# A helical minibinder against an AraC family regulator

The target is an AraC family transcription regulator from Actinomycetes, and the sequence used here may represent a single domain.

Target sequence: MLITALRAWFTRPGAQIPAWYLTHSDFVVGPVLRLMHTNLAHPWTLDALAAKTGVSRTNLARRFTTLVGLPPMTYLRERRLALAADLLREPGATPAAVASRVGFANAFALSTAFKKQHGVSPSDYRTRESHTGT

Starting binder, 64 residues: SKEEEEEILKAIYEAMRRIIYIFRKNKEENKGFSDDDLKELEDLAFLLDFLAFMYIRRRRRRKQ

Predicted starting complex, target first:
Amino acid sequence: MLITALRAWFTRPGAQIPAWYLTHSDFVVGPVLRLMHTNLAHPWTLDALAAKTGVSRTNLARRFTTLVGLPPMTYLRERRLALAADLLREPGATPAAVASRVGFANAFALSTAFKKQHGVSPSDYRTRESHTGT
Amino acid sequence: SKEEEEEILKAIYEAMRRIIYIFRKNKEENKGFSDDDLKELEDLAFLLDFLAFMYIRRRRRRKQ
Repeated sequence: MLITALRAWFTRPGAQIPAWYLTHSDFVVGPVLRLMHTNLAHPWTLDALAAKTGVSRTNLARRFTTLVGLPPMTYLRERRLALAADLLREPGATPAAVASRVGFANAFALSTAFKKQHGVSPSDYRTRESHTGT
Repeated sequence: SKEEEEEILKAIYEAMRRIIYIFRKNKEENKGFSDDDLKELEDLAFLLDFLAFMYIRRRRRRKQ
């Protein structure tokens, strides 16, 4: 299997290990990334993620930030906003429905975070994408 | 760095080639996917999702 083969290849003595492999294969951060990916809308907390992986909240936050390059709850928010942008392109999408699907409490919370990350509101994003045909 | 972006793109390419190989093998053998093939496809999908996100994020930050 590709991941197993890559692990064997990069764990040999003298091999240079890419940063993305260390992140993906880490015994703590890897499972956290899988939990988020599988259940993106789930109301994850740092405590819940730490409990699932058997390490302290502080240890998880430190390891995740070191390997991924941003804090766990920041990473989760950015992933949700990326998915939200995709969902907003669908016909009939509304900010309220998208917020629910990606795990934001409501349309206002989505709109605030989305505008900060993408520079425009969800409604303006839908209008722009509809007119450009992308 | 640009070198890191290129490494991510290479990993994406290799993962995609592996997916194509699994589909081609399944078609040539005229069988359903094995449990091992399905597990590998799931792992590749997860890996691709992570790599694509990190690549786009690095590109976005470099433009800033």

The site is mostly helical. The target's L2, L6, W9 and W20 offer nonpolar surface, while H24, L33, H37 and Y75 mix rings, hydrocarbon and polar groups. Its R34, E78 and R79 supply charges. The starting binder meets this site mainly through its second helix.

All structures and verdicts on binding here come from computation, and none from experiment. Each candidate is made from the best design so far, called the parent, and compared with it.

## The aromatic face of helix 2 and its surroundings

The first candidate combines D to L at position 43, F to D at 46, D to Q at 49 and F to N at 53, and is predicted to bind far more weakly. In the parent, D43 and D49 form salt bridges with the target's R34 and R79, respectively. Binder F46 lies against target H24, L33, R34 and H37, and binder F53 against target Y75, E78, R79 and A82. With both charges and both rings gone, the candidate cannot be placed reliably, and no one substitution can be blamed.

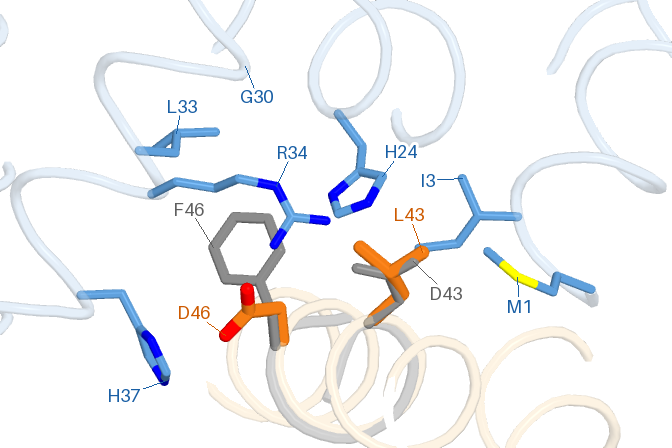
F to D at 46 and D to L at 43 are laid onto the parent's pose near target H24, L33, R34 and H37, with old side chains gray, new ones orange and target residues blue. Throughout, dashed lines are the polar contacts of just the one model drawn; some don't hold up in repeat predictions, and the text doesn't count them.

On its own, F to D at position 53 is expected to hurt greatly. No dependable binding arrangement remains. Aspartate is probably too small and polar to replace a ring against the target's Y75 and A82, and it would bring negative charge close to target E78.

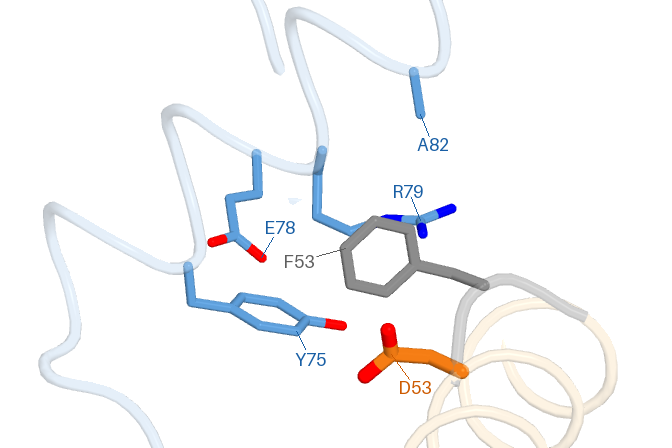
F to D at 53 is shown with target Y75, E78, R79 and A82.

E to K at position 29, in helix 1, leaves predicted binding about the same. Neither side chain keeps a contact with the target, which may explain why reversing the charge matters so little. Binder F50 loses touch with target T23 at no evident cost, and the starting design remains the parent.

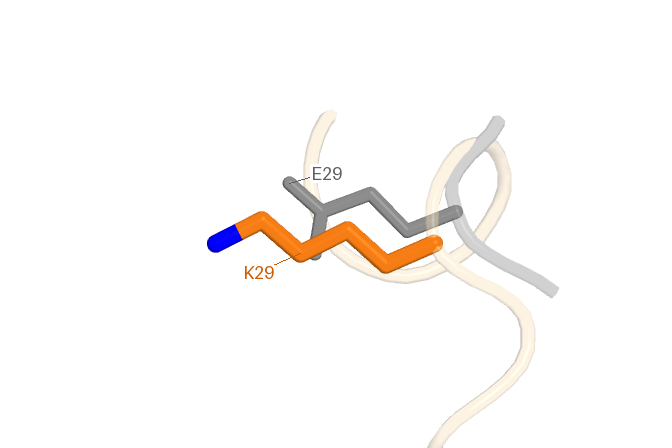
E to K at 29 is shown with no target residue near enough to draw.

A candidate with D to P at position 36, K to T at 39, L to V at 44 and F to V at 50 is predicted to bind much more weakly. Its position on the target is uncertain. The parent's D36 and K39 have no lasting partners, but its L44 meets target L2, and its F50 meets target T23 and L33. The shorter valines may fail to reach these surfaces, and proline may disturb helix 2, but the effects cannot be separated.

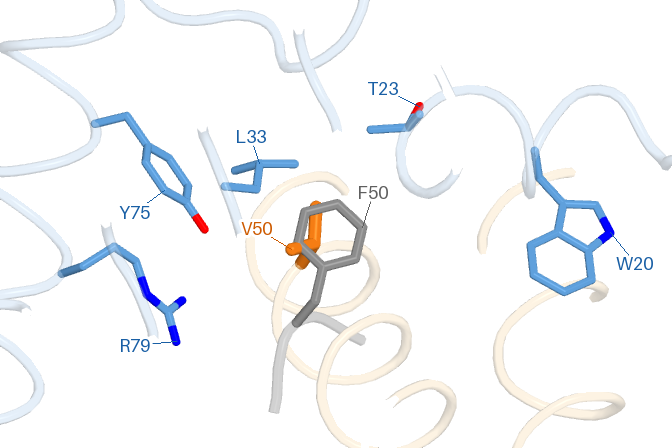
F to V at 50 appears beside target W20, T23, L33 and Y75.

F to Y at position 50 is expected to help. The ring keeps its contact with target L33 and exchanges T23 for the target's H24 and Y75. Tyrosine preserves the aromatic surface and adds a hydroxyl, which plausibly suits neighbors that are themselves polar rings. The gain comes even though binder K39 now lies near the similarly charged target R34. This candidate becomes the parent.

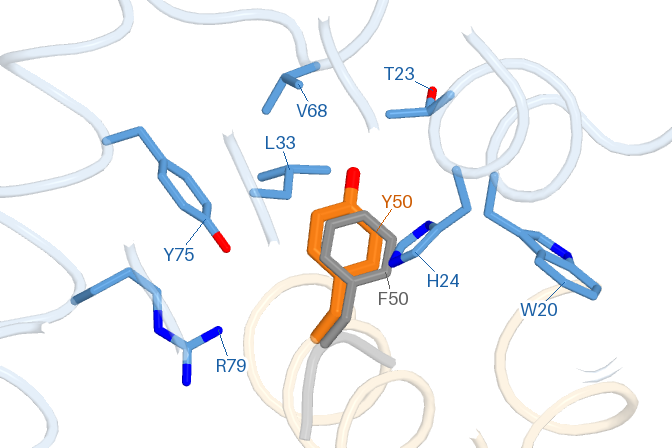
F to Y at 50 is shown among target T23, H24, L33 and Y75.

## Helix 1 and the edge beside target R34

E to L at position 14 is expected to make little difference. Neither residue engages the target steadily from this place in helix 1. A contact appears between binder M54 and target V68, but the substitution is not kept.

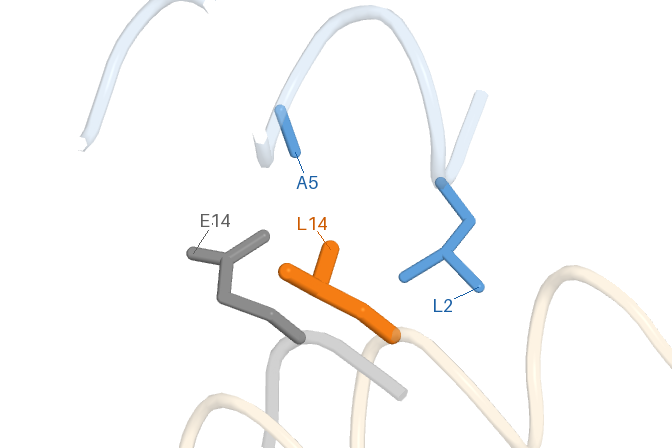
E to L at 14 is drawn with target L2 and A5.

With E to D at position 42, in helix 2, predicted binding is again essentially unchanged. The glutamate has no regular partner, whereas the aspartate forms a salt bridge with target R34, and binder K39 is no longer close to that arginine. A salt bridge may gain little when water already solvates both charges well. The parent stays.

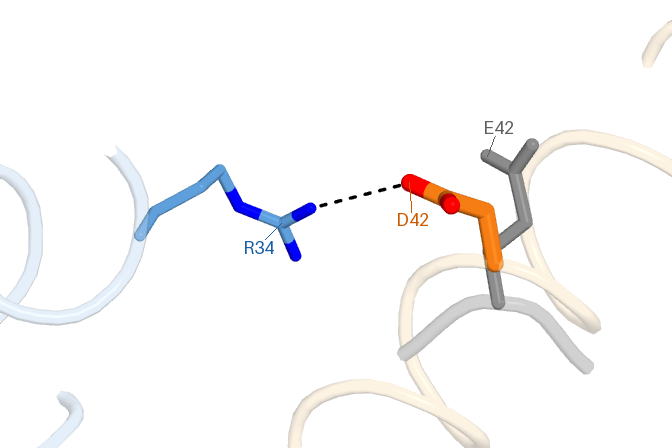
E to D at 42 is shown next to target R34.

The candidate pairing K to E at position 10 with A to G at 11 is predicted to bind more tightly. Both positions actually lose contact: position 10 no longer grazes target W9, and G11 only brushes target W20, on which A11 rests in the parent. Elsewhere, binder E7 gains a hydrogen bond to the backbone of target A19, and its own backbone bonds to W20. Binder E14 settles against W9. Removing the alanine methyl may let helix 1 sit closer, although the charge reversal could also contribute. Both substitutions are carried forward.

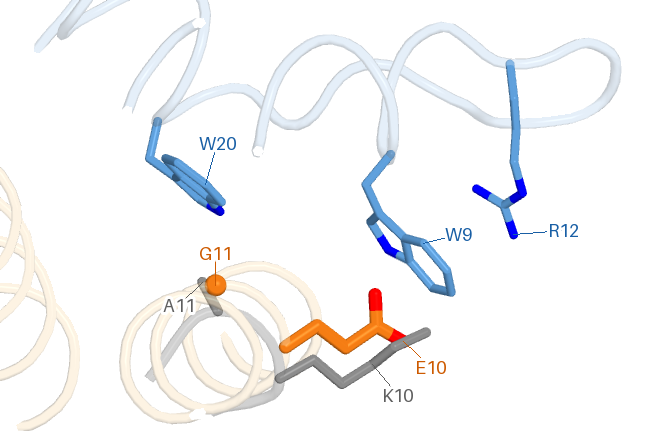
A to G at 11 and K to E at 10 appear with target W9, R12 and W20.

Combining E to L at position 14 with K to G at 31 is expected neither to help nor to hurt. L14 reaches target F10 as well as W9, while binder L44 loses target L2, so the changes may offset each other. Position 31, in a loop, has no steady partner before or after. Neither substitution is retained.

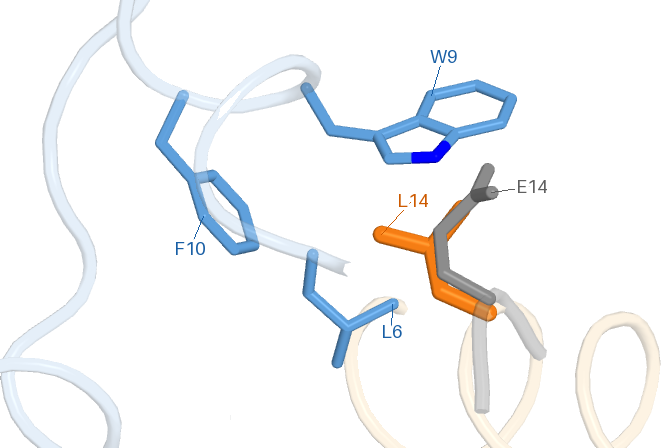
E to L at 14 is shown beside target L6, W9 and F10.

## Contacts across both helices

E to L at position 14 together with Y to N at 50 is expected to hurt severely. No reliable complex emerges. Since leucine at 14 is tolerated in earlier candidates, the likelier cause is N50, which lacks the broad ring that the parent lays against target H24, L33 and Y75.

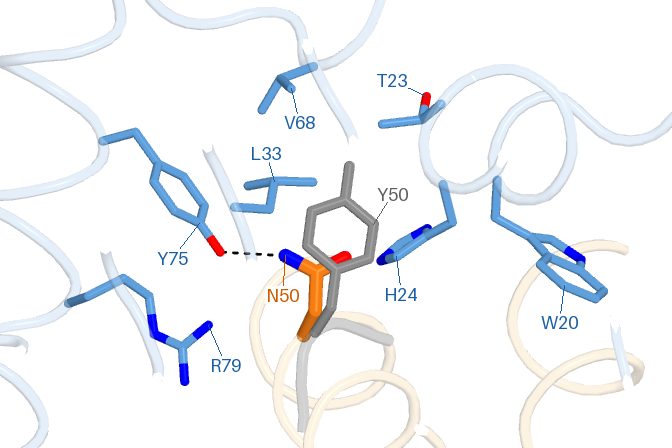
Y to N at 50 is drawn among target H24, L33 and Y75.

Predicted binding is also far weaker with E to R at position 7 and F to L at 53. The candidate has no well-defined placement. In the parent, E7 rests on target P18 and hydrogen-bonds to the backbone of target A19, and an arginine side chain cannot accept a hydrogen bond as glutamate does. Leucine keeps position 53 hydrophobic but lacks a flat ring. Either substitution, or both, could be responsible.

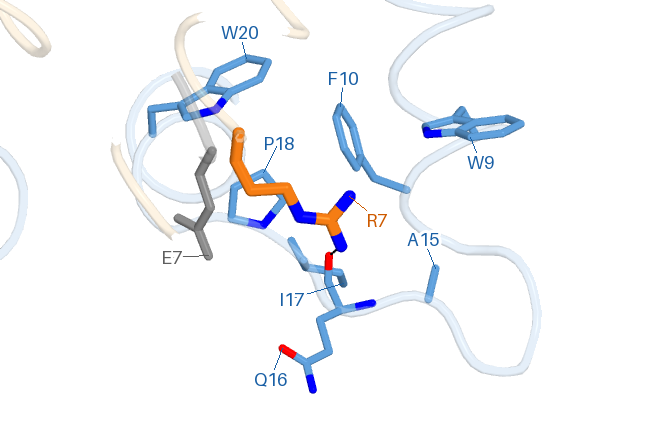
E to R at 7 is shown near target W9, P18 and W20.

A candidate carrying D to L at position 49 and Y to H at 50 is predicted to bind much more weakly. Its contacts cannot be assigned with confidence. Leucine can supply neither the hydrogen bond from the parent's D49 to target H37 nor its salt bridge with target R79. Histidine offers a smaller, more polar ring than tyrosine, and the share of each loss is unknown.

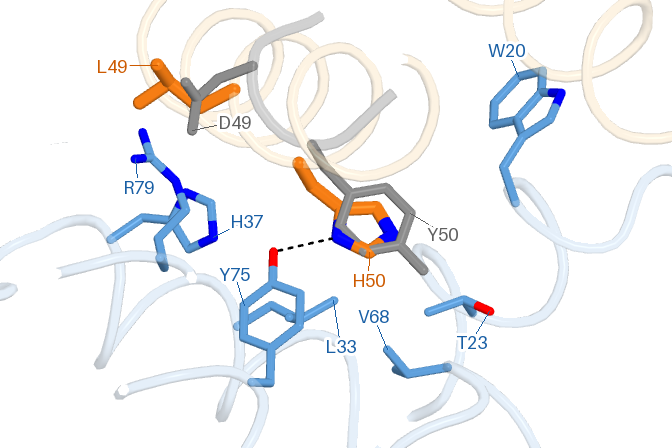
Y to H at 50 and D to L at 49 appear with target L33, H37, Y75 and R79.

Together, E to F at position 14, R to L at 18, F to D at 46 and L to H at 47 are expected to hurt greatly. F14 spreads over target A5, L6 and W9, L18 rests more fully on A5, and binder E40 gains hydrogen bonds to the backbone of target M1 and L2. H47 still meets target W20 and H24. D46, however, keeps only target H37, now with a hydrogen bond, and gives up H24, L33 and R34. Binder D43 loses target L2 and its salt bridge with R34, and binder E7 loses its backbone bond to W20. The added contacts apparently cannot make up for the disruption around position 46.

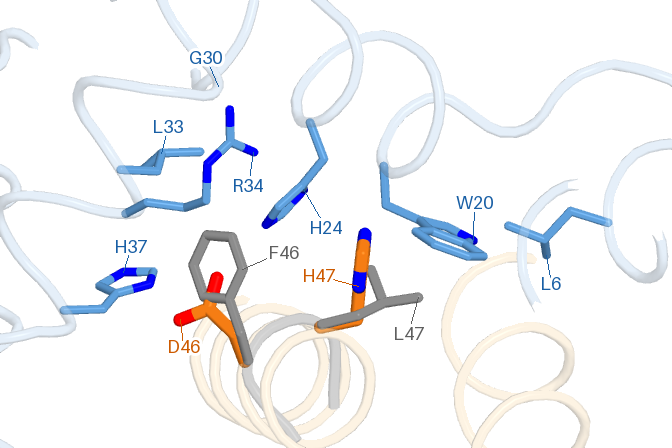
F to D at 46 and L to H at 47 are shown with target W20, H24, L33, R34 and H37.

## The flanks of the aromatic face

The candidate with E to L at position 14, R to K at 17, E to D at 42 and A to V at 52 is predicted to bind more tightly. Position 14 moves from target W9 to a leucine pairing with target L6, and D42 gains a salt bridge with target R34. Positions 17 and 52 have no persistent target contact in either form. The substitutions at 14 and 42 are each neutral alone in an earlier parent, so these contacts do not fully explain the gain. All four pass into the new parent.

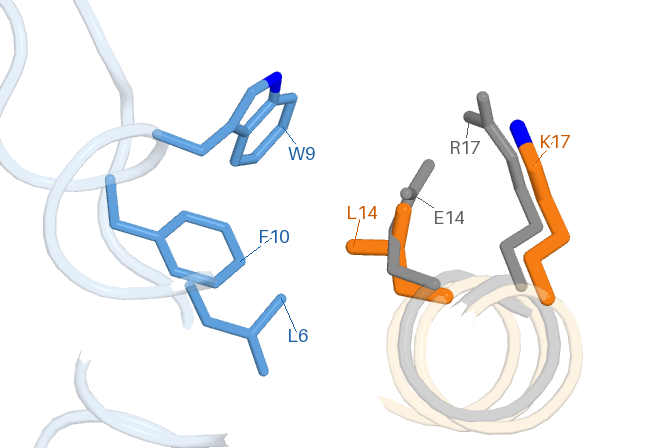
E to L at 14 and R to K at 17 are drawn near target L6, W9 and F10.

L to M at position 14, K to R at 39, L to Y at 44 and A to G at 45 leave expected binding about level. M14 touches target W9 and W20 in addition to L6, and R39 leans on target M1, which the lysine only skims. Y44 keeps target L2, and position 45 remains without a partner. Broader contact brings no clear advantage here, and the parent is kept.

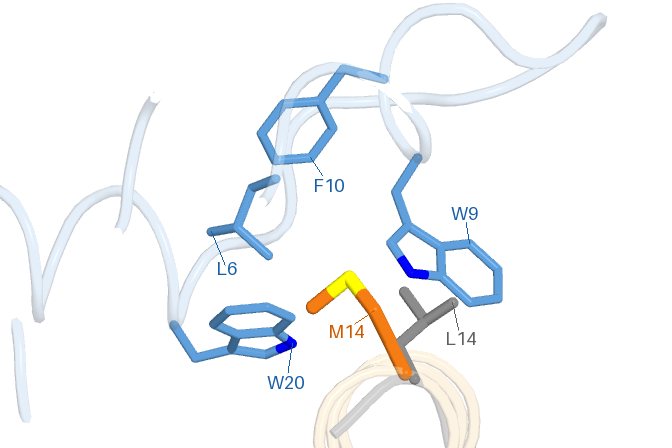
L to M at 14 is shown with target L6, W9, F10 and W20.

E to N at position 10 has no appreciable effect on predicted binding. A glancing contact with target W9 disappears, and binder R57 no longer nestles against target E78. The negative charge at 10 thus seems dispensable, though the substitution is not adopted.

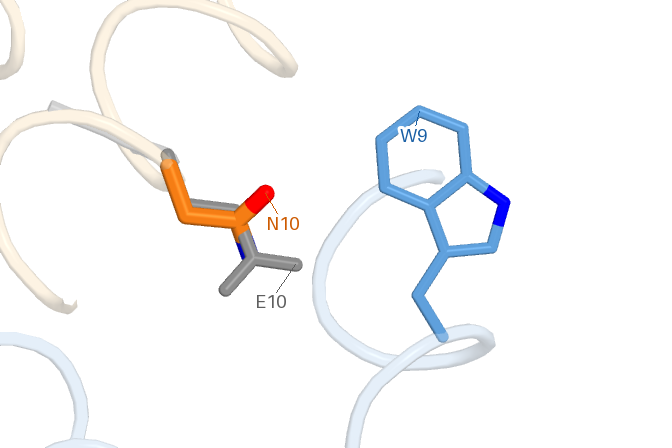
E to N at 10 appears beside target W9.

D to Y at position 49 is expected to hurt. Tyrosine still lies against target H37 and also rests on target R79, with which it forms hydrogen bonds. It loses the aspartate's hydrogen bond to H37 and salt bridge with R79, suggesting that a compact acid suits this pair better than a large neutral ring. D49 stays.

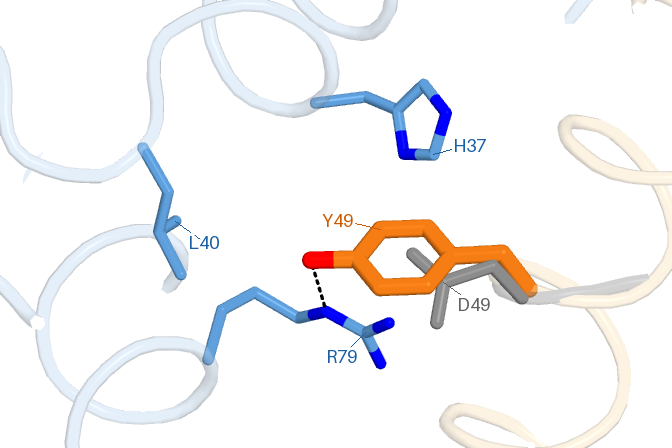
D to Y at 49 is shown with target H37, L40 and R79.

## The whole interface

The best design is the parent that emerges from the substitutions at 14, 17, 42 and 52. It differs from the start by E10, G11, L14, K17, D42, Y50 and V52, has a confidently modelled interface, and is predicted to bind far more tightly than the starting binder.

Final sequence: SKEEEEEILEGIYLAMKRIIYIFRKNKEENKGFSDDDLKELDDLAFLLDYLVFMYIRRRRRRKQ

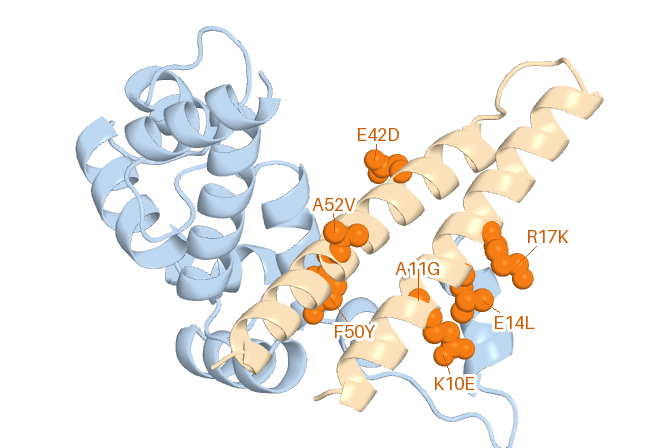
The final complex is shown with the target pale blue, the binder pale orange and the side chains that differ from the start as orange spheres.

The predictions favor an aromatic face on binder helix 2. F46 covers target H24, L33, R34 and H37, Y50 meets target H24, L33 and Y75, and F53 lies against target Y75, E78, R79 and A82. Single substitutions support tyrosine over phenylalanine at 50 and phenylalanine over aspartate at 53, while the case for F46 rests on combined changes. Binder leucines 44, 47 and 51 extend this face over target L2 and W20.

Around the rings, the favored design matches charges: binder D49 with target R79, binder D42 and D43 with target R34, and binder R57 with target E78. The acid at 49 has the most direct support. On helix 1, the predictions favor G11, introduced alongside E10, with E7 bonding to the backbone of target A19. Position 14 tolerates glutamate, leucine or methionine.

They disfavor small or strongly polar replacements for the rings at 46, 50 and 53, and removal of the charge at 49. Extra contacts at the margins are often neutral, and are not expected to compensate for a damaged aromatic face.